# Fitting a helical minibinder to ribonuclease P protein

The surface this binder covers is a patch of short strands and loops, bordered by the end of a helix. It belongs to the ribonuclease P protein component from Chloroflexota, and an 87-residue minibinder lays two helices across it.

Target sequence: MRGEQYLTKNKQYEAVYHNGNYQAGKELVFRILPNGLDFSRCGIVVSRNVGKAVVRNKVKRRVREILGKITLHPGFDIVVIARASAAEAKYSEIKKTAEDILLRAGLLAGEYEGSSSKTD

Starting binder: MSPREKAELARRIIRELREILGALGYEQMGLQQKLNASSDGAEREEIERRIQEVVEAMRRVIRAIRFVRRLRRAYERQAEEEERAAQ

Co-folded model of the target and the binder:
Amino acid sequence: MRGEQYLTKNKQYEAVYHNGNYQAGKELVFRILPNGLDFSRCGIVVSRNVGKAVVRNKVKRRVREILGKITLHPGFDIVVIARASAAEAKYSEIKKTAEDILLRAGLLAGEYEGSSSKTD
Amino acid sequence: MSPREKAELARRIIRELREILGALGYEQMGLQQKLNASSDGAEREEIERRIQEVVEAMRRVIRAIRFVRRLRRAYERQAEEEERAAQ
Repeated sequence: MRGEQYLTKNKQYEAVYHNGNYQAGKELVFRILPNGLDFSRCGIVVSRNVGKAVVRNKVKRRVREILGKITLHPGFDIVVIARASAAEAKYSEIKKTAEDILLRAGLLAGEYEGSSSKTD
Repeated sequence: MSPREKAELARRIIRELREILGALGYEQMGLQQKLNASSDGAEREEIERRIQEVVEAMRRVIRAIRFVRRLRRAYERQAEEEERAAQ
């Protein structure tokens, strides 16, 4: 739906950076902040220590693709920060890290919204 | 009430619902943090139950926001058509 909208304003990024809940994995760090909206928004930042601009852009594109395939619970602004290990990780490893973090944070929609809907 | 006045009321209702949703989001995150830090089985079960209640409340508020937004849009279209017809 709209759970994959992007953060577009510096003030949105700053709010999440300063006030967001911190969740870390091997390849990714998430900062998560309630936004009071009926959709979620994502921003992706690649740490400078990941590598040169070409490498950072490739990592950013891969993370964006992974997040685009995840269904998020609405109501949160999220900044995803790629760590240096993301440059060497497999797609499946980054995806699992993102899903694990989002599960621990309670943001995977399938866990709360419809994981058991087939029984009804 | 005129369609414009109904649209304005709908905007105010959406703003209030968004404030409620934001507060529920903070409560959910706080409970999730407590769950992640807890190792006591009974405590974890109680926290999980409270999380389920908060998430369901969030779902209800989201549905209300979406419904009222649809009404707001309809009233806005109606107001625009009435204004054109009066030209």

Every structure and binding outcome here comes from computation, not from measurement. Each candidate is compared with the working design, the best so far, and its edits are carried forward only if it takes that place. Edits are always to the binder.

## The Gly36–Asp38 loop and its neighbours

Problem: Is Arg18Phe + Leu21Tyr a predicted upgrade?

Solution: No, a large downgrade. In the starting design, both first-helix residues rest against target Gly36 and Leu37. With the aromatic pair, no reliable binding arrangement emerges. Rigid rings may fit this loop less well than the aliphatic chains they replace.

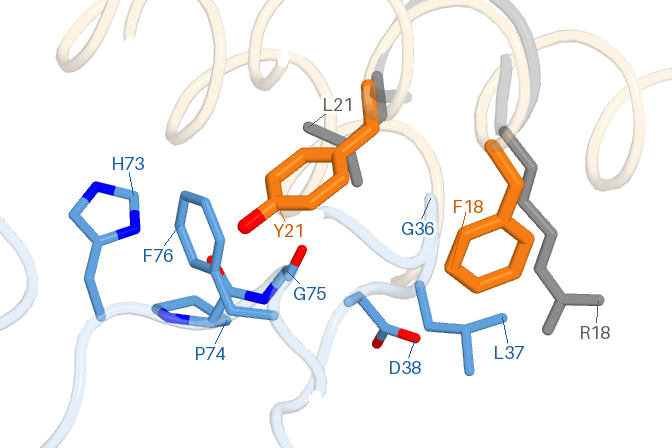
Arg18Phe + Leu21Tyr overlaid on the earlier pose near target Gly36 and Leu37, with old side chains gray, new ones orange and target residues blue. The close-ups each come from a single predicted structure, whose polar contacts are dashed; the text follows the consensus of the predictions, so the two can differ.

Problem: Does Gln33Met + Arg66Ala hurt or help predicted binding?

Solution: It hurts badly, leaving the binder's placement uncertain. Gln33 only grazes target Asn21, but Arg66, on the second helix, lies against target Asp38, forms a salt bridge with it and hydrogen-bonds to its backbone. Alanine has neither the reach nor the charge, making it the likelier culprit.

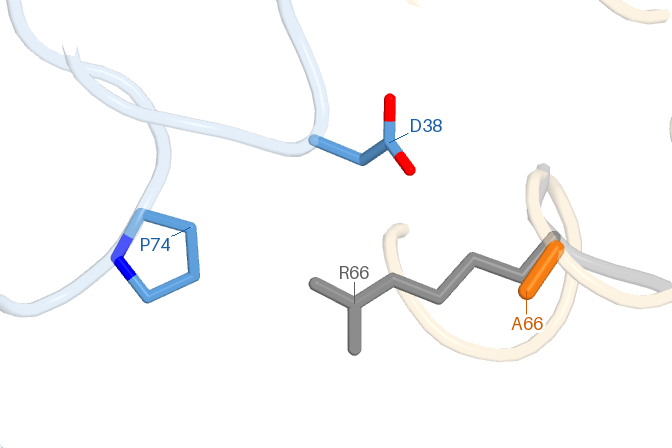
Arg66Ala overlaid on the earlier pose beside target Asp38 and Pro74.

## Around Pro34, Phe76 and Gly106

Problem: How does Gly25Ala + Val55Lys fare in the prediction?

Solution: It fares better and becomes the working design. Gly25 hardly reaches target Pro34 and Phe76, whereas alanine sits against both. Its methyl group plausibly fills a nonpolar gap while steadying the helix. Lys55 keeps valine's contact with target His73, and the credit cannot be divided between the edits.

The gain comes despite losses: Tyr26 leaves target Leu33, Met58 leaves target Phe76, and Gln32 gives up its hydrogen bond to the target's Arg104 backbone.

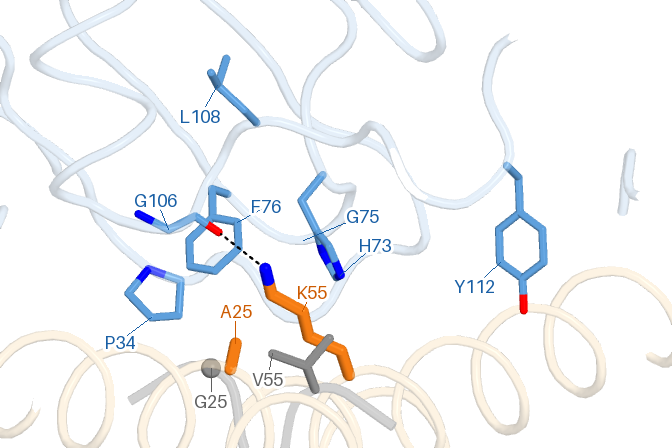
Gly25Ala + Val55Lys near target Pro34, His73 and Phe76.

Problem: Is Tyr26Phe + Gln32Tyr an upgrade in the model?

Solution: No, a steep downgrade. Phe26 still touches target Pro34. Gln32 lies against target Ala105 and Gly106, while tyrosine meets target His73, Gly106 and Glu113, hydrogen-bonding to the last. Meanwhile, Arg18 loses target Leu37 and Ile65 loses target Asp38, suggesting that the binder shifts at the loop's expense.

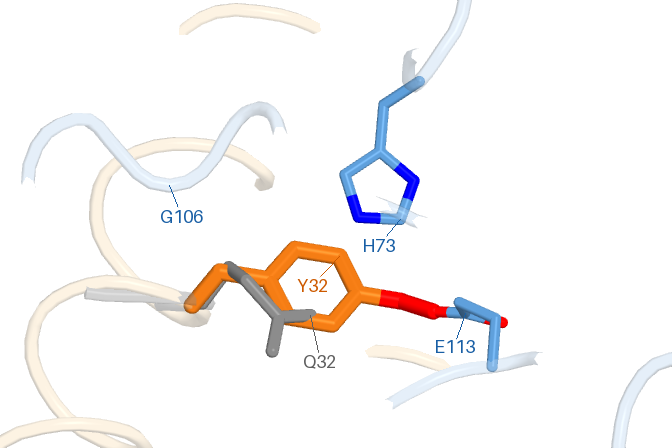
Gln32Tyr near target His73, Gly106 and Glu113, with the old binder overlaid on the new pose.

Problem: Is Gln32Tyr + Gln52Glu expected to hurt or help binding?

Solution: It hurts considerably. This time Tyr32 keeps glutamine's partners, target Ala105 and Gly106, and position 52 has no lasting contact before or after. However, Leu21 separates from target Gly36, and Lys55 from target His73. Both Tyr32 candidates lose contacts elsewhere, hinting that the ring is hard to accommodate.

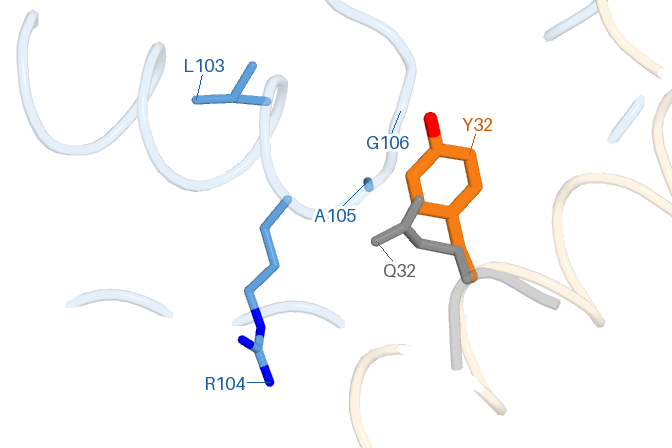
Gln32Tyr beside target Arg104, Ala105 and Gly106.

## Along the edges, from Arg104 to Asp38

Problem: How is Asn36Ala + Arg66His predicted to fare?

Solution: Much worse, with no dependable pose. Binder Asn36 hydrogen-bonds to the target's Arg104 backbone, which alanine's side chain cannot do. Histidine is shorter than arginine and usually neutral, so it is a poor substitute opposite target Asp38. Either change could be responsible.

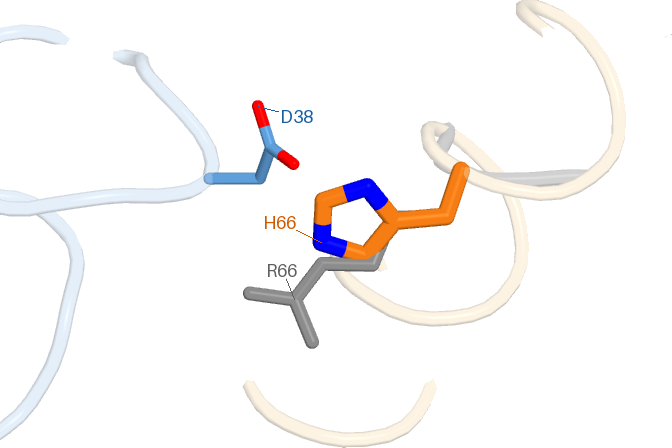
Arg66His overlaid on the earlier pose beside target Asp38.

Problem: Does the model see Arg18His + Arg59Lys as an upgrade?

Solution: No, as a major downgrade, and it cannot settle on a placement. Arg59 has no persistent target contact in the working design, so suspicion falls on position 18. Histidine lacks the long, flexible stem that arginine can lay along target Gly36 and Leu37.

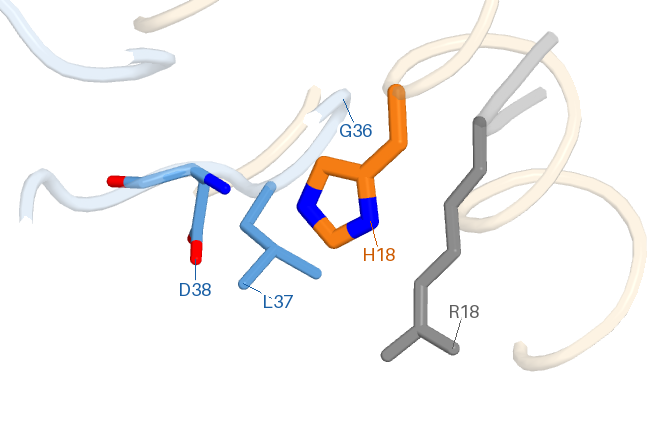
Arg18His near target Gly36, Leu37 and Asp38.

Problem: Does Gln52Arg + Ile62Leu hurt or help modelled binding?

Solution: It hurts greatly, and no convincing complex forms. Gln52 makes no regular contact, while Ile62 nestles against target Asp38 and Pro74. Leucine is the same size but branches farther from the backbone, so shape may matter. Added positive charge at 52 could also be unwelcome on this generally basic target.

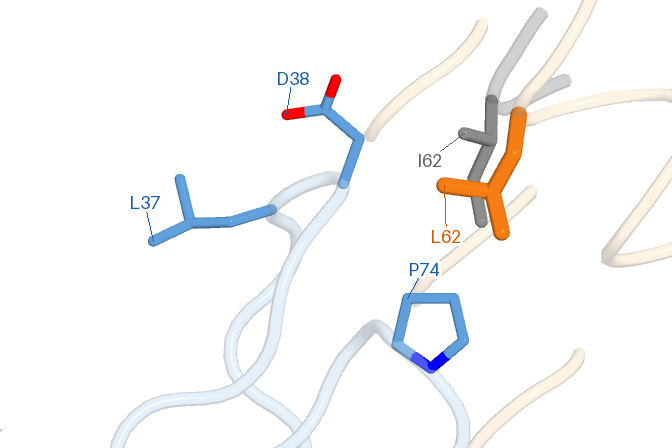
Ile62Leu near target Leu37, Asp38 and Pro74.

Problem: How is Gln33His + Arg66Trp expected to compare with the working design?

Solution: It fares far worse, and its position on the target is unresolved. Gln33 has only a glancing contact with target Asn21 to lose. Tryptophan at 66 can donate a hydrogen bond, but its bulky, neutral ring cannot reproduce the salt bridge to target Asp38.

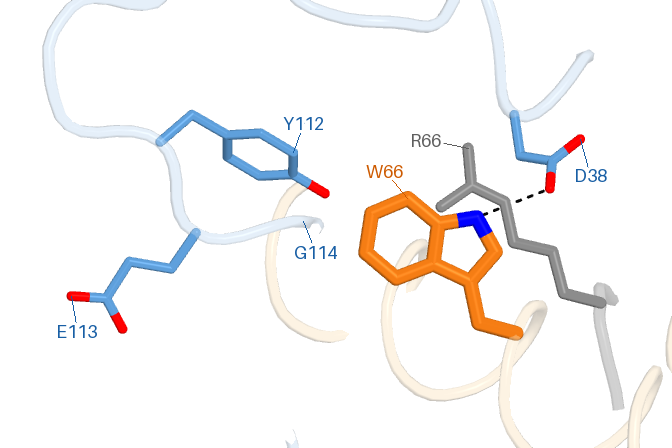
Arg66Trp with target Asp38, Tyr112 and Glu113.

## Between His73 and the Pro34–Asp38 stretch

Problem: Is Gly22Asn + Lys55Tyr computed to be an upgrade?

Solution: No, a large downgrade. Gly22 just brushes target Pro34 and Gly36, while asparagine presses against that Gly36 and hydrogen-bonds to its backbone. Tyr55 retains target His73 and adds a hydrogen bond to the target's Gly106 backbone. Yet Arg18 loses target Leu37 and Leu21 loses target Gly36. The new bonds apparently do not repay the disturbed packing.

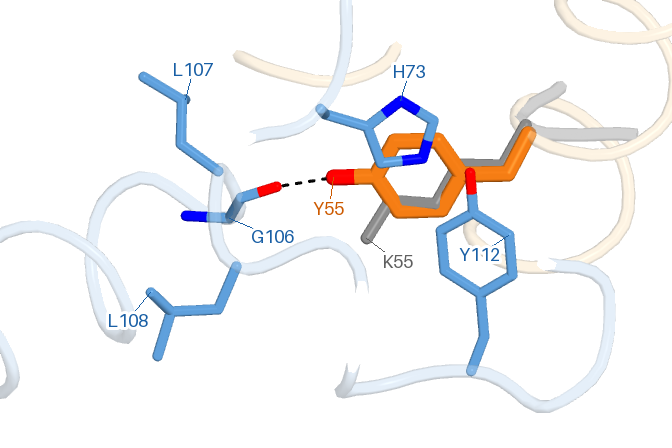
Lys55Tyr near target His73, Gly106 and Leu108.

Problem: Should we expect Arg18Phe + Arg66Lys to hurt or help binding?

Solution: It hurts severely, with no trustworthy pose. Phenylalanine replaces the flexible chain lying on target Gly36 and Leu37. Lysine keeps the charge facing target Asp38 but lacks arginine's broad hydrogen-bonding group. Because Phe18 also appears in an earlier losing candidate, this says little about lysine alone.

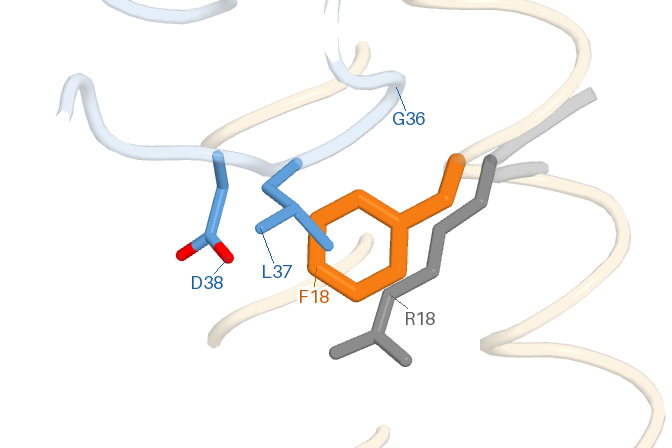
Arg18Phe overlaid on the earlier pose near target Gly36, Leu37 and Asp38.

Problem: Briefly, how does Tyr26Trp + Arg66Tyr fare in the model?

Solution: Far worse. Trp26 extends tyrosine's contact with target Pro34 to include Leu33, but Tyr66 holds nothing steadily. Target Asp38 instead gains a salt bridge with Arg18 and contact with Leu21, which leaves target Gly36. This rearrangement seems a poor replacement for the grip of Arg66.

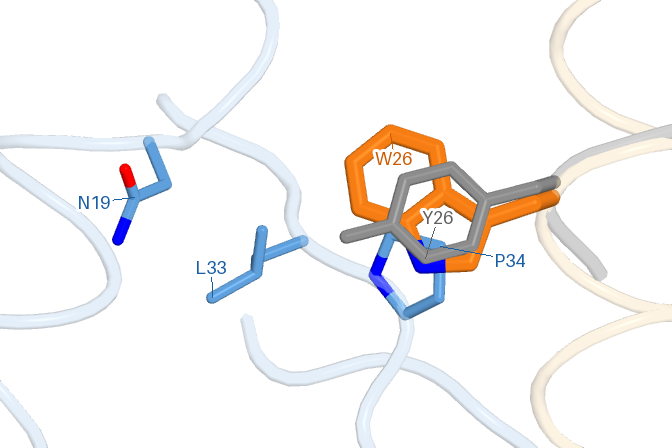
Tyr26Trp near target Asn19, Leu33 and Pro34.

Problem: Would Lys55Ile + Ile65Leu be a predicted upgrade?

Solution: No, a sharp downgrade. Ile55 still meets target His73, although Met58 no longer does. Leu65 only skims target Asp38, where isoleucine sits snugly. Arg18 gains a hydrogen bond to the target's Gly36 backbone, but looser packing along the second helix may outweigh it.

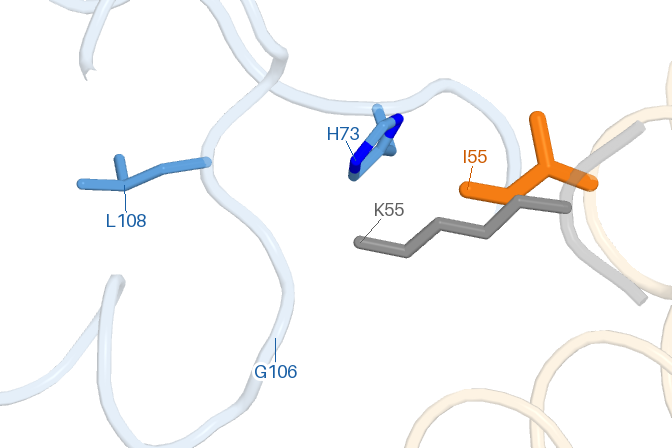
Lys55Ile beside target His73, Gly106 and Leu108.

## The helix end and the strand surface

Problem: Is Gln32Glu + Glu56Gly predicted to hurt or help binding?

Solution: It hurts a great deal, and the docking becomes uncertain. Gln32 rests on target Ala105 and Gly106, at a helix end where exposed carbonyl oxygens could repel glutamate. Glu56 has no stable target contact, but glycine there could weaken the binder's own helix.

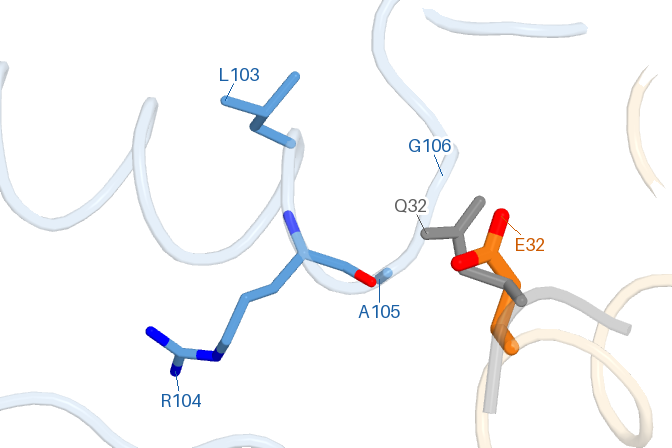
Gln32Glu near target Arg104, Ala105 and Gly106.

Problem: How does Gln28Lys + Lys55Val compare in predicted binding?

Solution: It fares much worse, without a well-defined pose. Gln28 hydrogen-bonds to the target's Gly106 backbone, and lysine may struggle to do so with its charge partly buried. Val55 restores the starting residue opposite target His73. Valine already works there in the starting model, which points tentatively to Lys28.

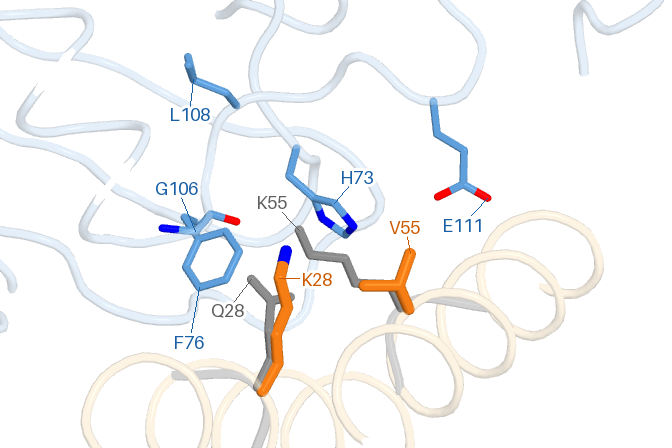
Gln28Lys + Lys55Val overlaid on the earlier pose near target His73, Phe76 and Gly106.

Problem: Is Ala25Glu + Met29His a modelled upgrade?

Solution: No, a heavy downgrade with no credible placement. Ala25 touches target Pro34 and Phe76, and Met29 spans those residues along with target Asn21 and Ile32. Putting a charge and a polar ring into this largely nonpolar patch probably strips them of water without supplying good partners.

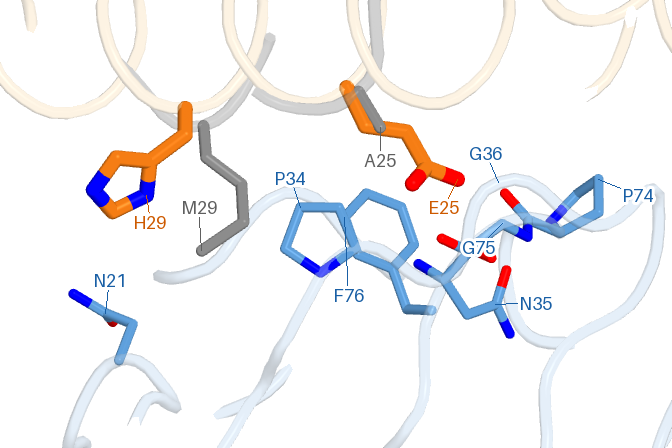
Ala25Glu + Met29His overlaid on the earlier pose near target Asn21, Pro34 and Phe76.

Problem: Does Met29His + Ile62Phe hurt or help, according to the model?

Solution: It hurts badly, and the complex is again unresolved. Histidine is unlikely to mould itself to target Ile32, Pro34 and Phe76 as methionine does. Phenylalanine may also crowd target Asp38 and Pro74, which isoleucine touches. Neither effect is isolated.

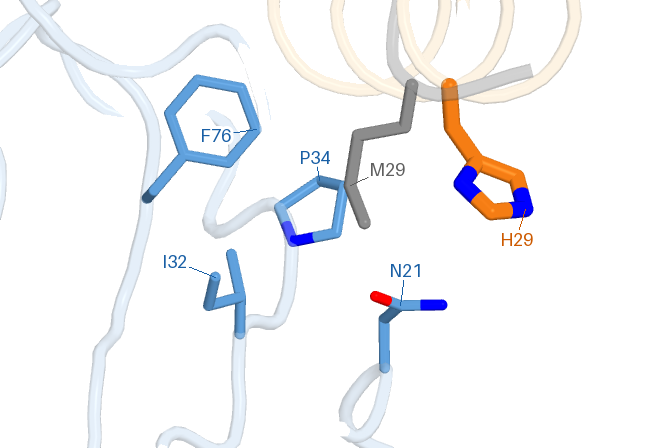
Met29His overlaid on the earlier pose near target Asn21, Ile32, Pro34 and Phe76.

Problem: How is Gly22Lys + Gln28Tyr predicted to fare against the working design?

Solution: It fares better and is carried forward. Where glycine makes only slight contact, Lys22 lies against target Pro34 and Gly36, plausibly using its hydrocarbon stem. Tyr28 preserves the hydrogen bond to the target's Gly106 backbone and adds packing against that residue and target Phe76. Lys55 loses target His73, but the contacts of Arg18 and Leu21 survive. Either edit, or both, may supply the gain.

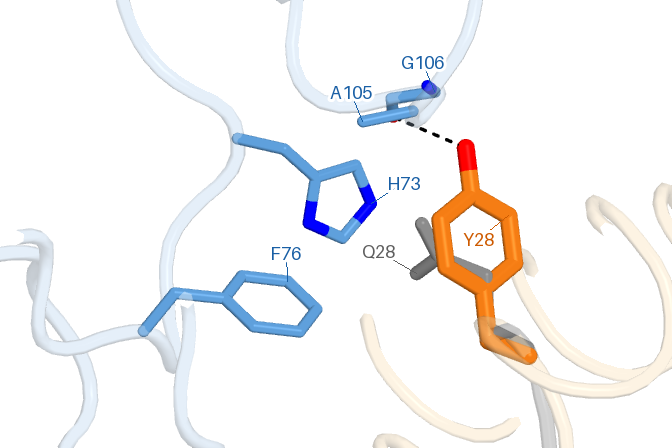
Gln28Tyr near target His73, Phe76, Ala105 and Gly106.

## What this surface asks of a binder

The best design overall carries Gly22Lys + Gly25Ala + Gln28Tyr + Val55Lys. It is predicted to bind far better than the starting design, with a confidently modelled interface.

Final binder: MSPREKAELARRIIRELREILKALAYEYMGLQQKLNASSDGAEREEIERRIQEVKEAMRRVIRAIRFVRRLRRAYERQAEEEERAAQ

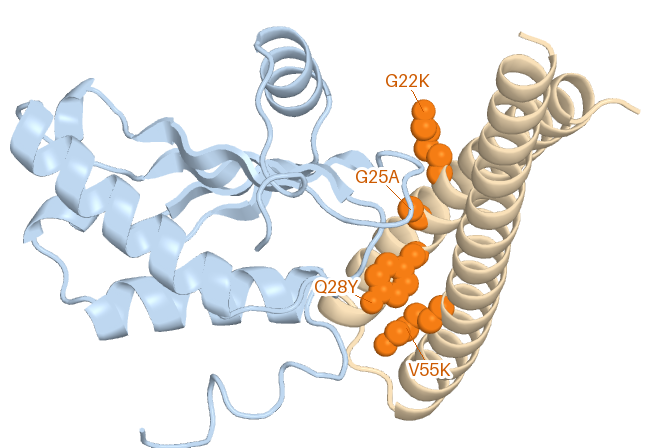
The whole final complex, with the target pale blue, the binder pale orange and side chains that differ from the start as orange spheres.

Since edits come in pairs, single-position preferences are inferences. On the strand surface, the predictions favor nonpolar packing: small Ala25 and flexible Met29 against target Pro34 and Phe76, with Tyr26 alongside. At the helix end, they favor neutral side chains. Tyr28 and Asn36 hydrogen-bond to the backbones of target Gly106 and Arg104, respectively, and Gln32 packs between them.

Along the target's Pro34–Leu37 stretch, the predictions favor the aliphatic chains of Arg18, Leu21 and Lys22. Target Asp38 is best served by salt bridges from Arg66 and Arg69, supported by beta-branched Ile62 and Ile65, while Met58 covers target His73.

The predictions argue against replacing Arg66, placing rings at 18 or 32, and putting glutamate or histidine into the nonpolar centre. They favor filling gaps while preserving the packing on target Gly36 and Leu37, and they disfavor new hydrogen bonds that come at the cost of existing packing.